Side-chain swaps in a minibinder against NosL

The target is the nitrous oxide reductase accessory protein NosL, from Campylobacterales.

Target sequence: MRLFLALVLSMSLLQADTIPKKAKCPVCGMWVSKYPKWVATIRYEDNSSLYFDGVKDMMKFYLEPTRFKHQIKKISSITVIDYYSLKSIDAKKAYYVSGSNVYGPMGVELIPFLTEDDAKAFKDDHEGKRVIRFSQITKDMLY

Starting binder sequence: QEPPPPEGGPEASRYSKAARRRRARLRLFRLELMLIEAMRSPDGDEDAMYYLMQQLQDELERLNQ

A model of the two together, with the target as the first chain:
């Protein structure tokens, strides 16, 4: 019984947040595995993926994909990391805090949350300016 | 005459001492994991480690309020 429980726990730990060690962000060129808690991921229907150093770089690519020397392909999902739980969540359903004093790997960042309540709390805890949705993110917020 | 509204409505409970301490503990856990990851990196990013240590100190101060 205890040996089986220990094996199950070990397997659960092996499943946590694996990013390819050689994944480069197609926007900034940095190794994504260096900052795994900031990762944003675009998955395509052909089973390929692109990995980004945060929400801002992922959104730069999403809104203007032809700028970054990649074929336009059908997207199957987009994920970001919920700030508090550290779990991968659907980027299109997440809440984002803009303008906070919490920096990502590239400086000022859009901080993603699973719930609106956590986003509102983070905004007030860390001097954020707005809570916004995926569809409200525009190019002028990225540069 | 209507009774006063109940204390601790949804927005007030978000900012209770208990709720703030919960968020601080979660953020401290995230920062600790990120610092461990930065220390294990073969490229060693001293600026990232310094930033994370500053954020840890800030969050510890928040926890003590």
């Amino acid at each position: 019984m205890r040996l089986f429980l220990a094996l199950v726990l070990s397997m659960s730990l092996l499943q946590a947040d694996t990013i390819p060690k050689k994944a480069k962000c197609p926007v900034c060129g940095m190794w994504v595995s260096k900052y795994p808690k900031w990762v944003a991921t675009i998955r395509y229907e052909d089973n390929s993926s692109l990995y980004f150093d945060g929400v801002k770089d992922m959104m730069k690519f999403y809104l203007e994909p032809t700028r970054f020397k990649h074929q336009i392909k059908k997207i199957s999902s987009i994920t970001v990391i919920d700030y508090y739980s550290l779990k991968s969540i659907d980027a299109k359903k997440a809440y984002y805090v803009s303008g906070s004093n919490v920096y990502g790997p590239m400086g000022v960042e859009l901080i993603p949350f699973l719930t609106e309540d956590d986003a509102k709390a983070f905004k007030d805890d860390h001097e954020g300016k707005r809570v916004i949705r995926f569809s409200q993110i525009t190019k002028d917020m990225l540069y | 005459q209507e009774p006063p509204p109940p204390e601790g409505g949804p927005e007030a409970s978000r900012y209770s001492k208990a709720a703030r301490r919960r968020r601080a503990r979660l953020r401290l856990f995230r920062l600790e994991l990120m610092l461990i990851e930065a220390m294990r990196s073969p490229d060693g990013d001293e600026d990232a480690m310094y930033y994370l240590m500053q954020q840890l100190q800030d969050e510890l101060e928040r926890l003590n309020q």

Every structure and binding effect described here is computed, not measured.

What happens if binder Leu33, which rests against target Lys37 in the starting design, changes to Gln? Prediction: the swap greatly impairs binding. The model finds no reliable placement for the binder, perhaps because a polar amide is a poor partner for the carbon stretch of the lysine.

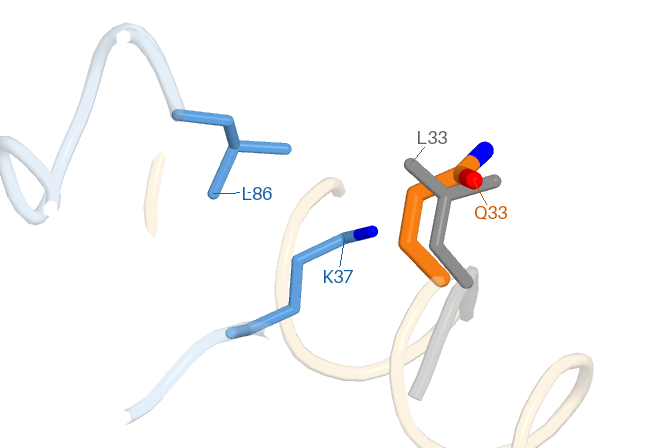
Leu33 to Gln, overlaid on the earlier pose near target Lys37 and Leu86, with the old side chain gray, the new one orange and target residues blue. These views use one predicted model apiece and draw its polar contacts as dashes; the text follows the consensus of the predictions, so the two can differ.

Next door, binder Met34 lies against target Lys37 and Trp38. How does Met34 to Gln fare? Prediction: binding improves. Gln34 keeps the Lys37 contact and leaves Trp38. A polar side chain may suit this spot, though the contacts do not explain the gain. This design becomes the template, the best so far and the base for further swaps.

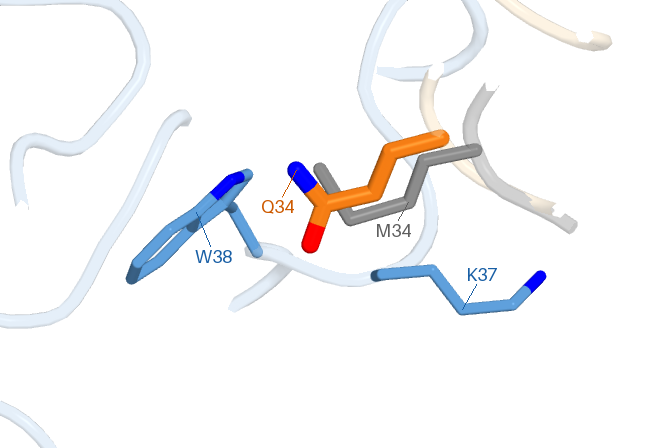
Met34 to Gln, with target Lys37 and Trp38.

Binder Arg27 hydrogen bonds to target Tyr83 and sits against both it and His126. What does Arg27 to Leu do? Prediction: binding is much impaired, and the binder's position becomes uncertain. Leucine cannot make that hydrogen bond, but this alone need not be the cause.

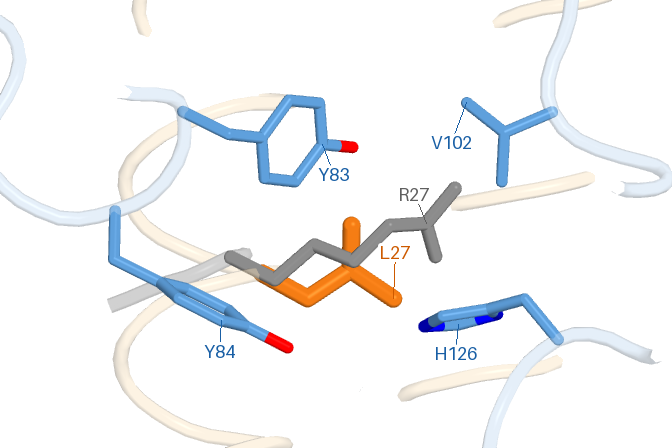
Arg27 to Leu, overlaid on the earlier pose near target Tyr83, Tyr84, Val102 and His126.

What about Pro5 to Tyr, at a binder loop position with no lasting target contact? Prediction: it impairs binding. The tyrosine stays clear of the target too, so the contacts offer no explanation. Losing proline's stiffness might matter to the binder's own shape.

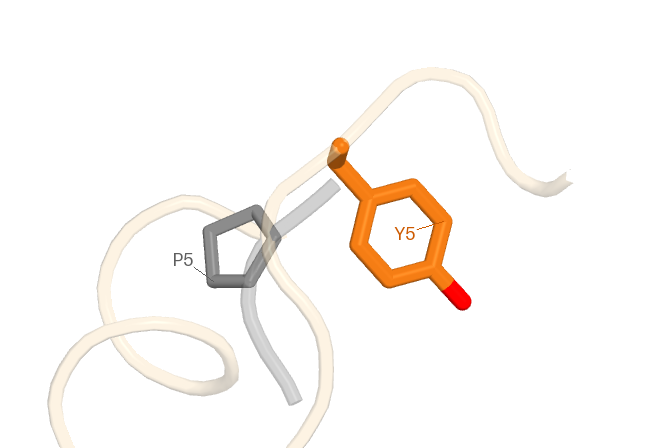
Pro5 to Tyr, with the old binder overlaid on the new pose and no target residue near enough to draw.

Binder Arg30 hydrogen bonds to the backbone of target Lys37 and Tyr83, and presses against those residues and Leu86. What follows from Arg30 to Ile? Prediction: a large loss of binding, with no dependable docked arrangement. A short hydrocarbon side chain probably cannot replace one that reaches the target backbone and donates hydrogen bonds.

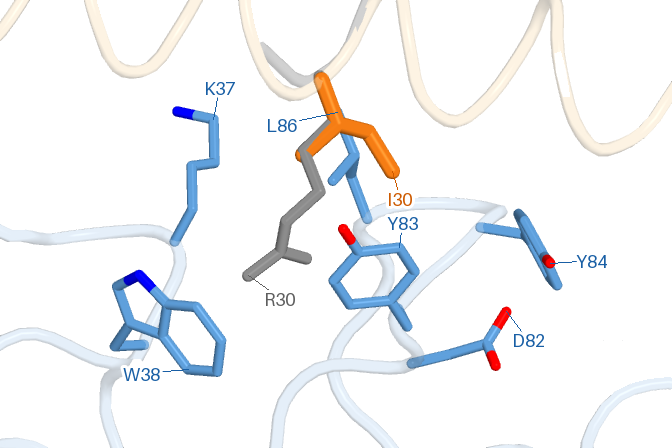
Arg30 to Ile, overlaid on the earlier pose near target Lys37, Trp38, Tyr83 and Leu86.

How does Arg30 to Lys, which retains the positive charge, compare at that same backbone-binding position? Prediction: it also impairs binding severely and leaves the pose unsettled. Charge alone seems insufficient. Arginine's broad guanidinium group can bridge separate backbone oxygens in a way that lysine's amine may not.

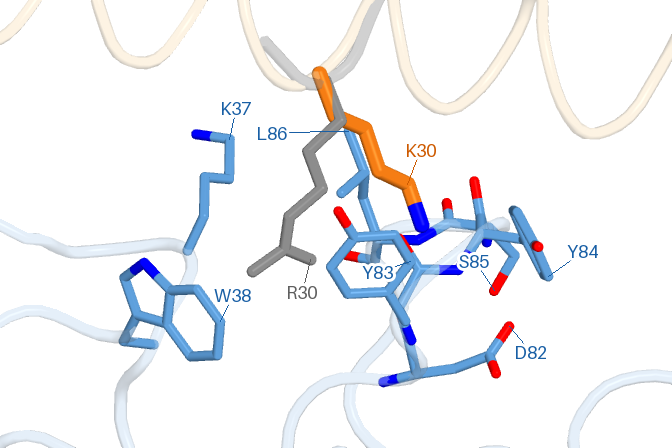
Arg30 to Lys, overlaid on the earlier pose near target Lys37, Trp38, Tyr83 and Leu86.

Binder Leu26 nestles against target Tyr84. What is the effect of Leu26 to Tyr? Prediction: binding suffers badly, and no convincing complex emerges. The larger, rigid ring may not fit the space that leucine fills.

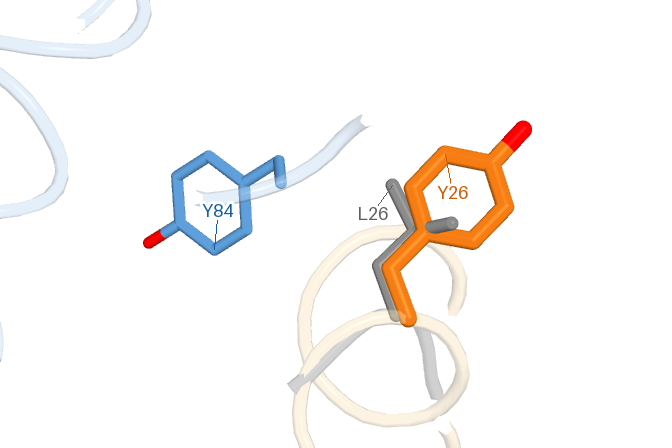
Leu26 to Tyr, overlaid on the earlier pose beside target Tyr84.

In the binder's first helix, Arg14 forms a salt bridge with target Asp117 and touches Ala121 and the like-charged Lys120. What comes of Arg14 to Pro? Prediction: binding is strongly impaired. Pro14 touches only Asp117, without the charge pairing, and a separate salt bridge from binder Asp43 to target Lys34 disappears. Losing arginine's charge and reach is a likely cause, and proline may also strain the helix.

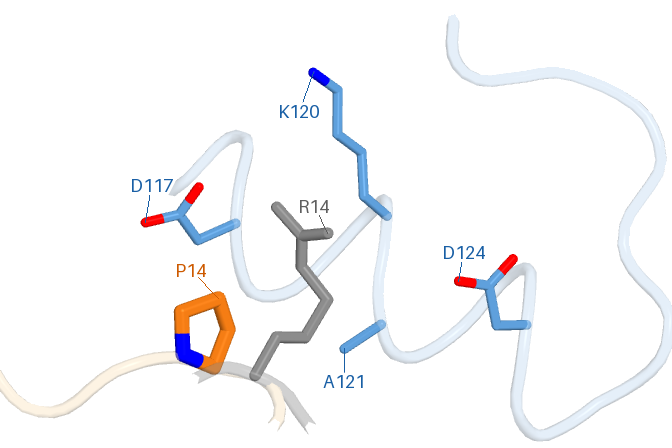
Arg14 to Pro, with target Asp117, Lys120, Ala121 and Asp124.

In the third helix, binder Tyr51 leans on target Tyr103 and hydrogen bonds to its backbone. How does Tyr51 to Leu turn out? Prediction: it impairs binding greatly, and the binder cannot be placed with confidence. Leucine has neither the ring nor the hydroxyl, and either could be what this target loop needs.

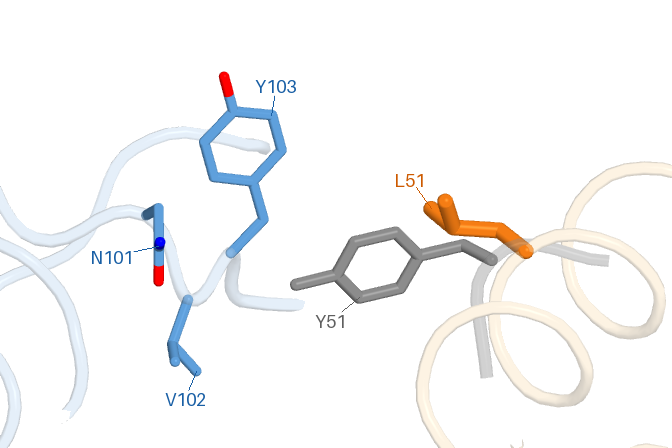
Tyr51 to Leu, with target Asn101, Val102 and Tyr103.

Returning to the binder's partner for target Asp117, what does Arg14 to Trp do? Prediction: binding falls sharply, with no trustworthy pose. Tryptophan suits a helix better than proline but is also uncharged, so the lost salt bridge is a plausible common cause.

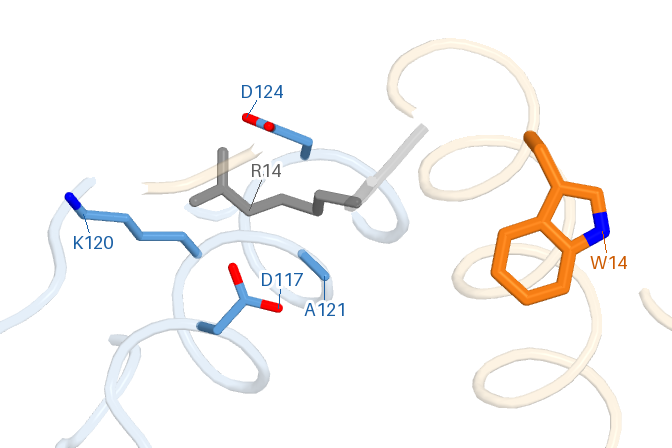
Arg14 to Trp, overlaid on the earlier pose near target Asp117, Lys120, Ala121 and Asp124.

Binder Glu37 touches target Pro36 and forms a salt bridge with target Lys37. What about Glu37 to Thr? Prediction: this swap impairs binding. Thr37 lies against target Lys34 and Tyr35 instead, while binder Leu33 loses target Lys37 and binder Arg30 picks up target Trp38. Threonine's branching near the backbone may sit awkwardly here, unsettling the local fit.

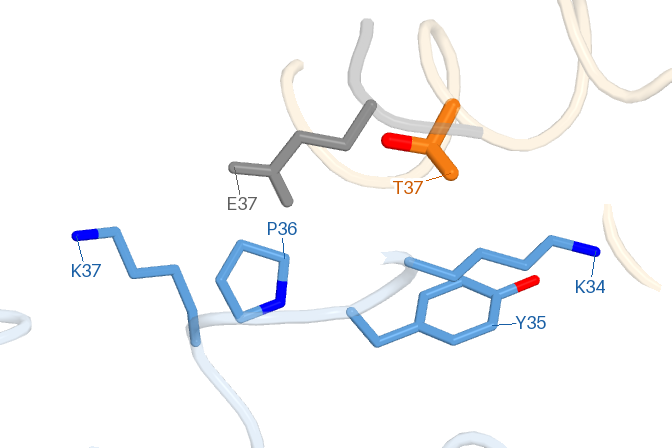
Glu37 to Thr, with target Lys34, Tyr35, Pro36 and Lys37.

Binder Ala48, in the third helix, makes no consistent contact with the target. What happens with Ala48 to Tyr? Prediction: the swap improves binding. The ring settles against target Tyr35, Gly104 and Pro105, and the residue hydrogen bonds to Trp38 and the Tyr103 backbone. Filling this unused space apparently outweighs losing the salt bridge from binder Asp43 to target Lys34. The template now carries both Gln34 and Tyr48.

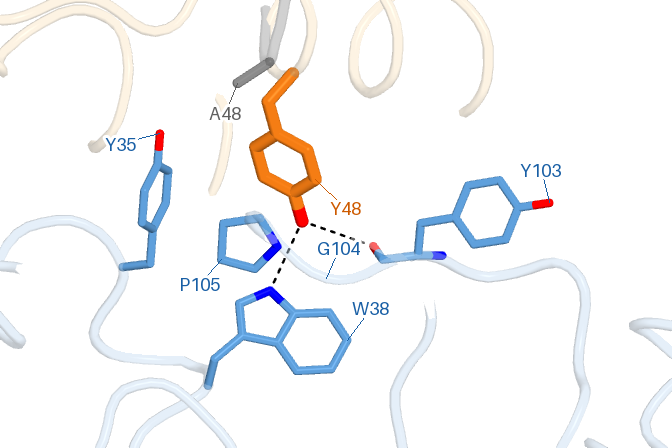
Ala48 to Tyr, with target Tyr35, Trp38, Tyr103, Gly104 and Pro105.

With binder Tyr48 set among those target residues, what does Tyr48 to Pro do? Prediction: binding is heavily impaired and the docking becomes unreliable. Proline gives up the ring and its hydrogen bonds, and probably disturbs the helix that also carries binder Tyr51.

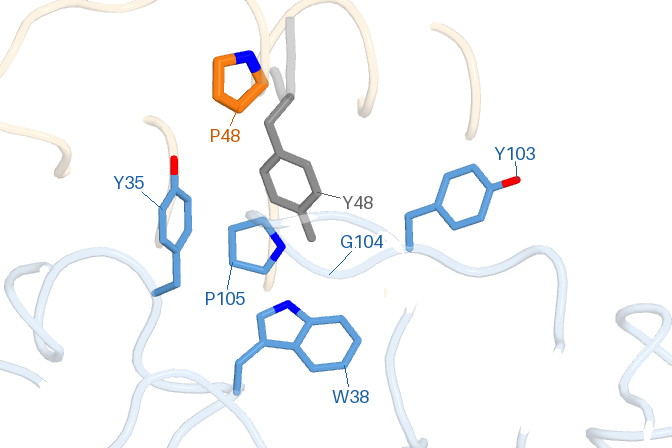
Tyr48 to Pro, overlaid on the earlier pose near target Tyr35, Trp38, Tyr103, Gly104 and Pro105.

Binder Asp45, in a loop, only grazes target Lys34, Tyr35 and Pro105. How does Asp45 to Asn fare? Prediction: binding is essentially unchanged, and the template stays. Asn45 still brushes Tyr35 and Pro105, though binder Tyr48 loses its hydrogen bond to the target Tyr103 backbone. The charge at this fringe position seems to count for little.

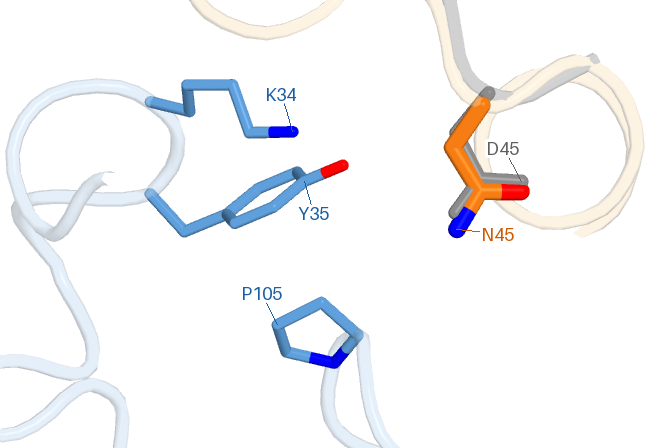
Asp45 to Asn, with target Lys34, Tyr35 and Pro105.

Binder Arg20 has just a glancing contact with target Asp125. What results from Arg20 to His? Prediction: little difference in binding, so the swap is not kept. His20 has no stable target contact, which suggests the arginine adds little.

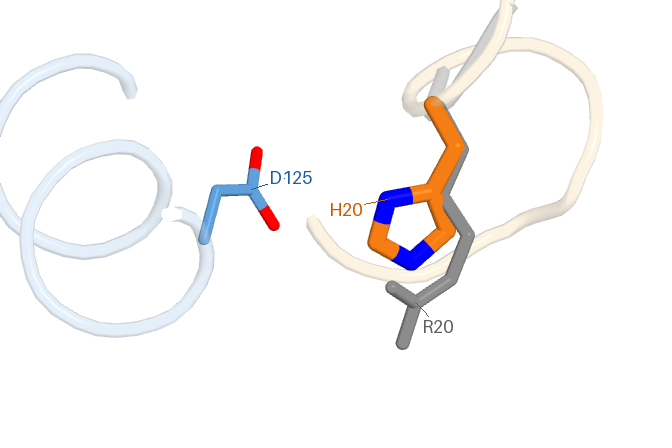
Arg20 to His, with target Asp125.

What about Arg27 to Ile, where the binder meets target Tyr83 and His126? Prediction: binding stays about level, and the template keeps arginine. Ile27 lies against target Tyr83 and Tyr84. The salt bridge from binder Asp43 to target Lys34 returns, while binder Tyr48 loses its backbone hydrogen bond. Arginine's hydrogen bond thus looks dispensable here. The contrast with leucine could reflect side-chain shape or support from Tyr48, which the leucine design lacks.

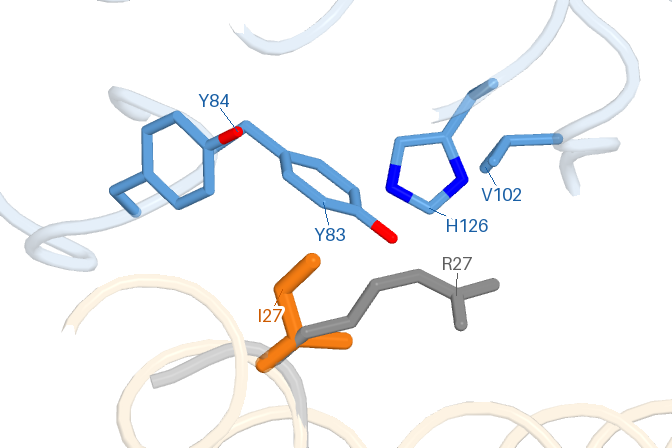
Arg27 to Ile, with target Tyr83, Tyr84, Val102 and His126.

Binder Glu37 still pairs with target Lys37 and touches Pro36. What does Glu37 to Gly do? Prediction: no real change in binding, and the swap is set aside. Gly37 skims target Lys34 and Tyr35. Binder Leu33 and Gln34 leave target Lys37, but Gln34 now touches and hydrogen bonds to target Trp38, and binder Ala38 meets target Tyr35. These contacts may offset the missing salt bridge. Threonine is tested on a template without Tyr48, so the two results are not directly comparable.

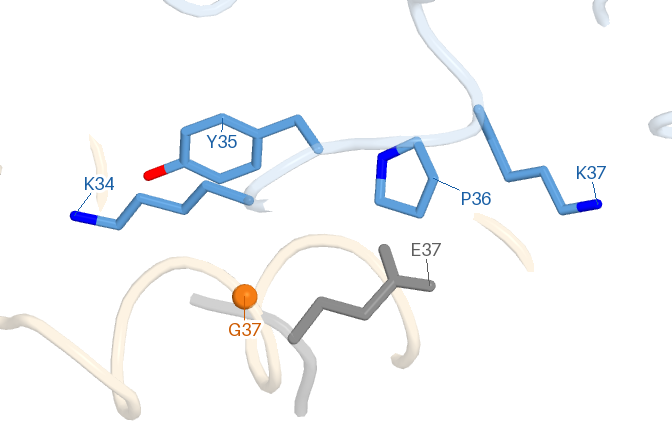
Glu37 to Gly, with target Lys34, Tyr35, Pro36 and Lys37.

How does Tyr48 to Glu affect the binder's hold on target Tyr35, Trp38 and the Tyr103 to Pro105 loop? Prediction: it impairs binding by a wide margin. Glu48 retains only Tyr35, and binder Leu33, Gln34 and Glu37 all lose target Lys37. A flexible, charged side chain seems poorly suited to this largely nonpolar patch.

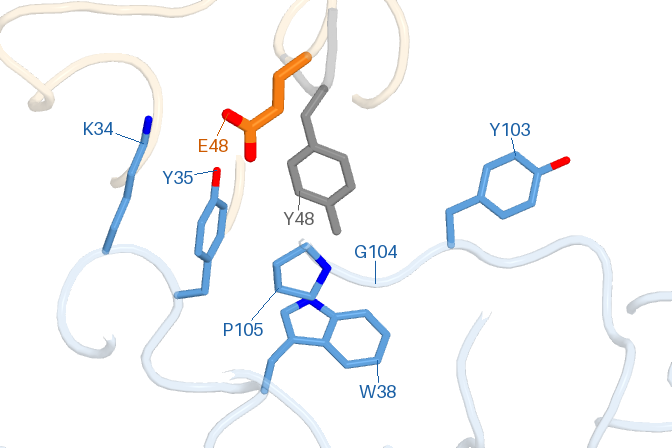
Tyr48 to Glu, with target Lys34, Tyr35, Trp38, Tyr103, Gly104 and Pro105.

What happens with Asp45 to Glu, where the binder's loop skirts target Lys34, Tyr35 and Pro105? Prediction: binding is about the same, and the template stands. Glu45 makes only faint contact with target Met30, Lys34 and Tyr35, so the extra length appears to gain nothing.

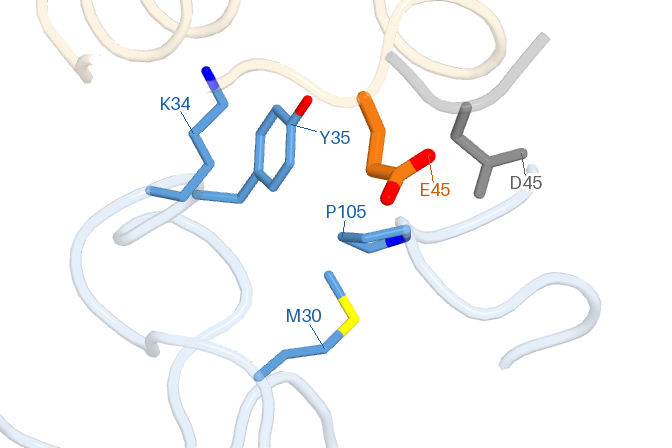
Asp45 to Glu, with target Met30, Lys34, Tyr35 and Pro105.

The best design overall combines Met34 to Gln with Ala48 to Tyr. It is predicted to bind far better than the starting design, with a confidently modelled interface.

Final binder sequence: QEPPPPEGGPEASRYSKAARRRRARLRLFRLELQLIEAMRSPDGDEDYMYYLMQQLQDELERLNQ

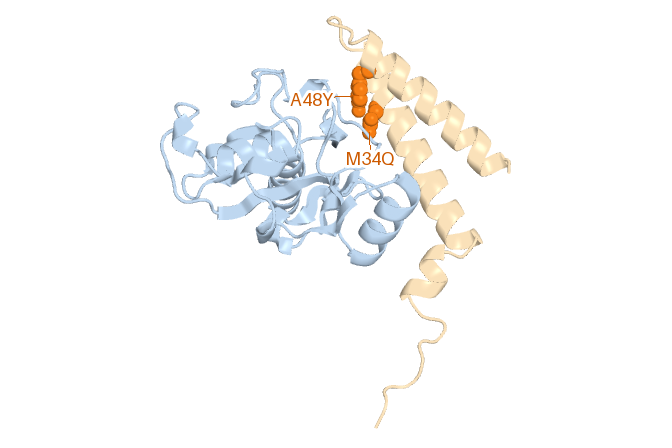
The final complex, with the target pale blue, the binder pale orange and the side chains that differ from the start as orange spheres.

For this target, the predictions favor arginine at binder position 30 to reach the backbone of target Lys37 and Tyr83, and at position 14 to pair with target Asp117. They favor leucine at 26 and 33, against target Tyr84 and Lys37, and glutamine over methionine at 34. Tyrosines at 48 and 51 supply ring contacts and hydrogen bonds along the target loop around Tyr103. Binder Tyr15, Arg22 and Arg23 also engage target Asp124, Asp118 and Asp125 respectively, and binder Phe29 meets target Leu86, but no swap tests them.

Binder positions 20 and 45 look tolerant, while 27 and 37 accept some replacements and not others. The predictions argue against proline at helical positions 14 and 48, bulky rings at 14 and 26, glutamine at 33, a negative charge at 48 and leucine at 51. They also discourage replacing Arg30, even with lysine, or assuming that a residue away from the interface, such as binder Pro5, is free to change.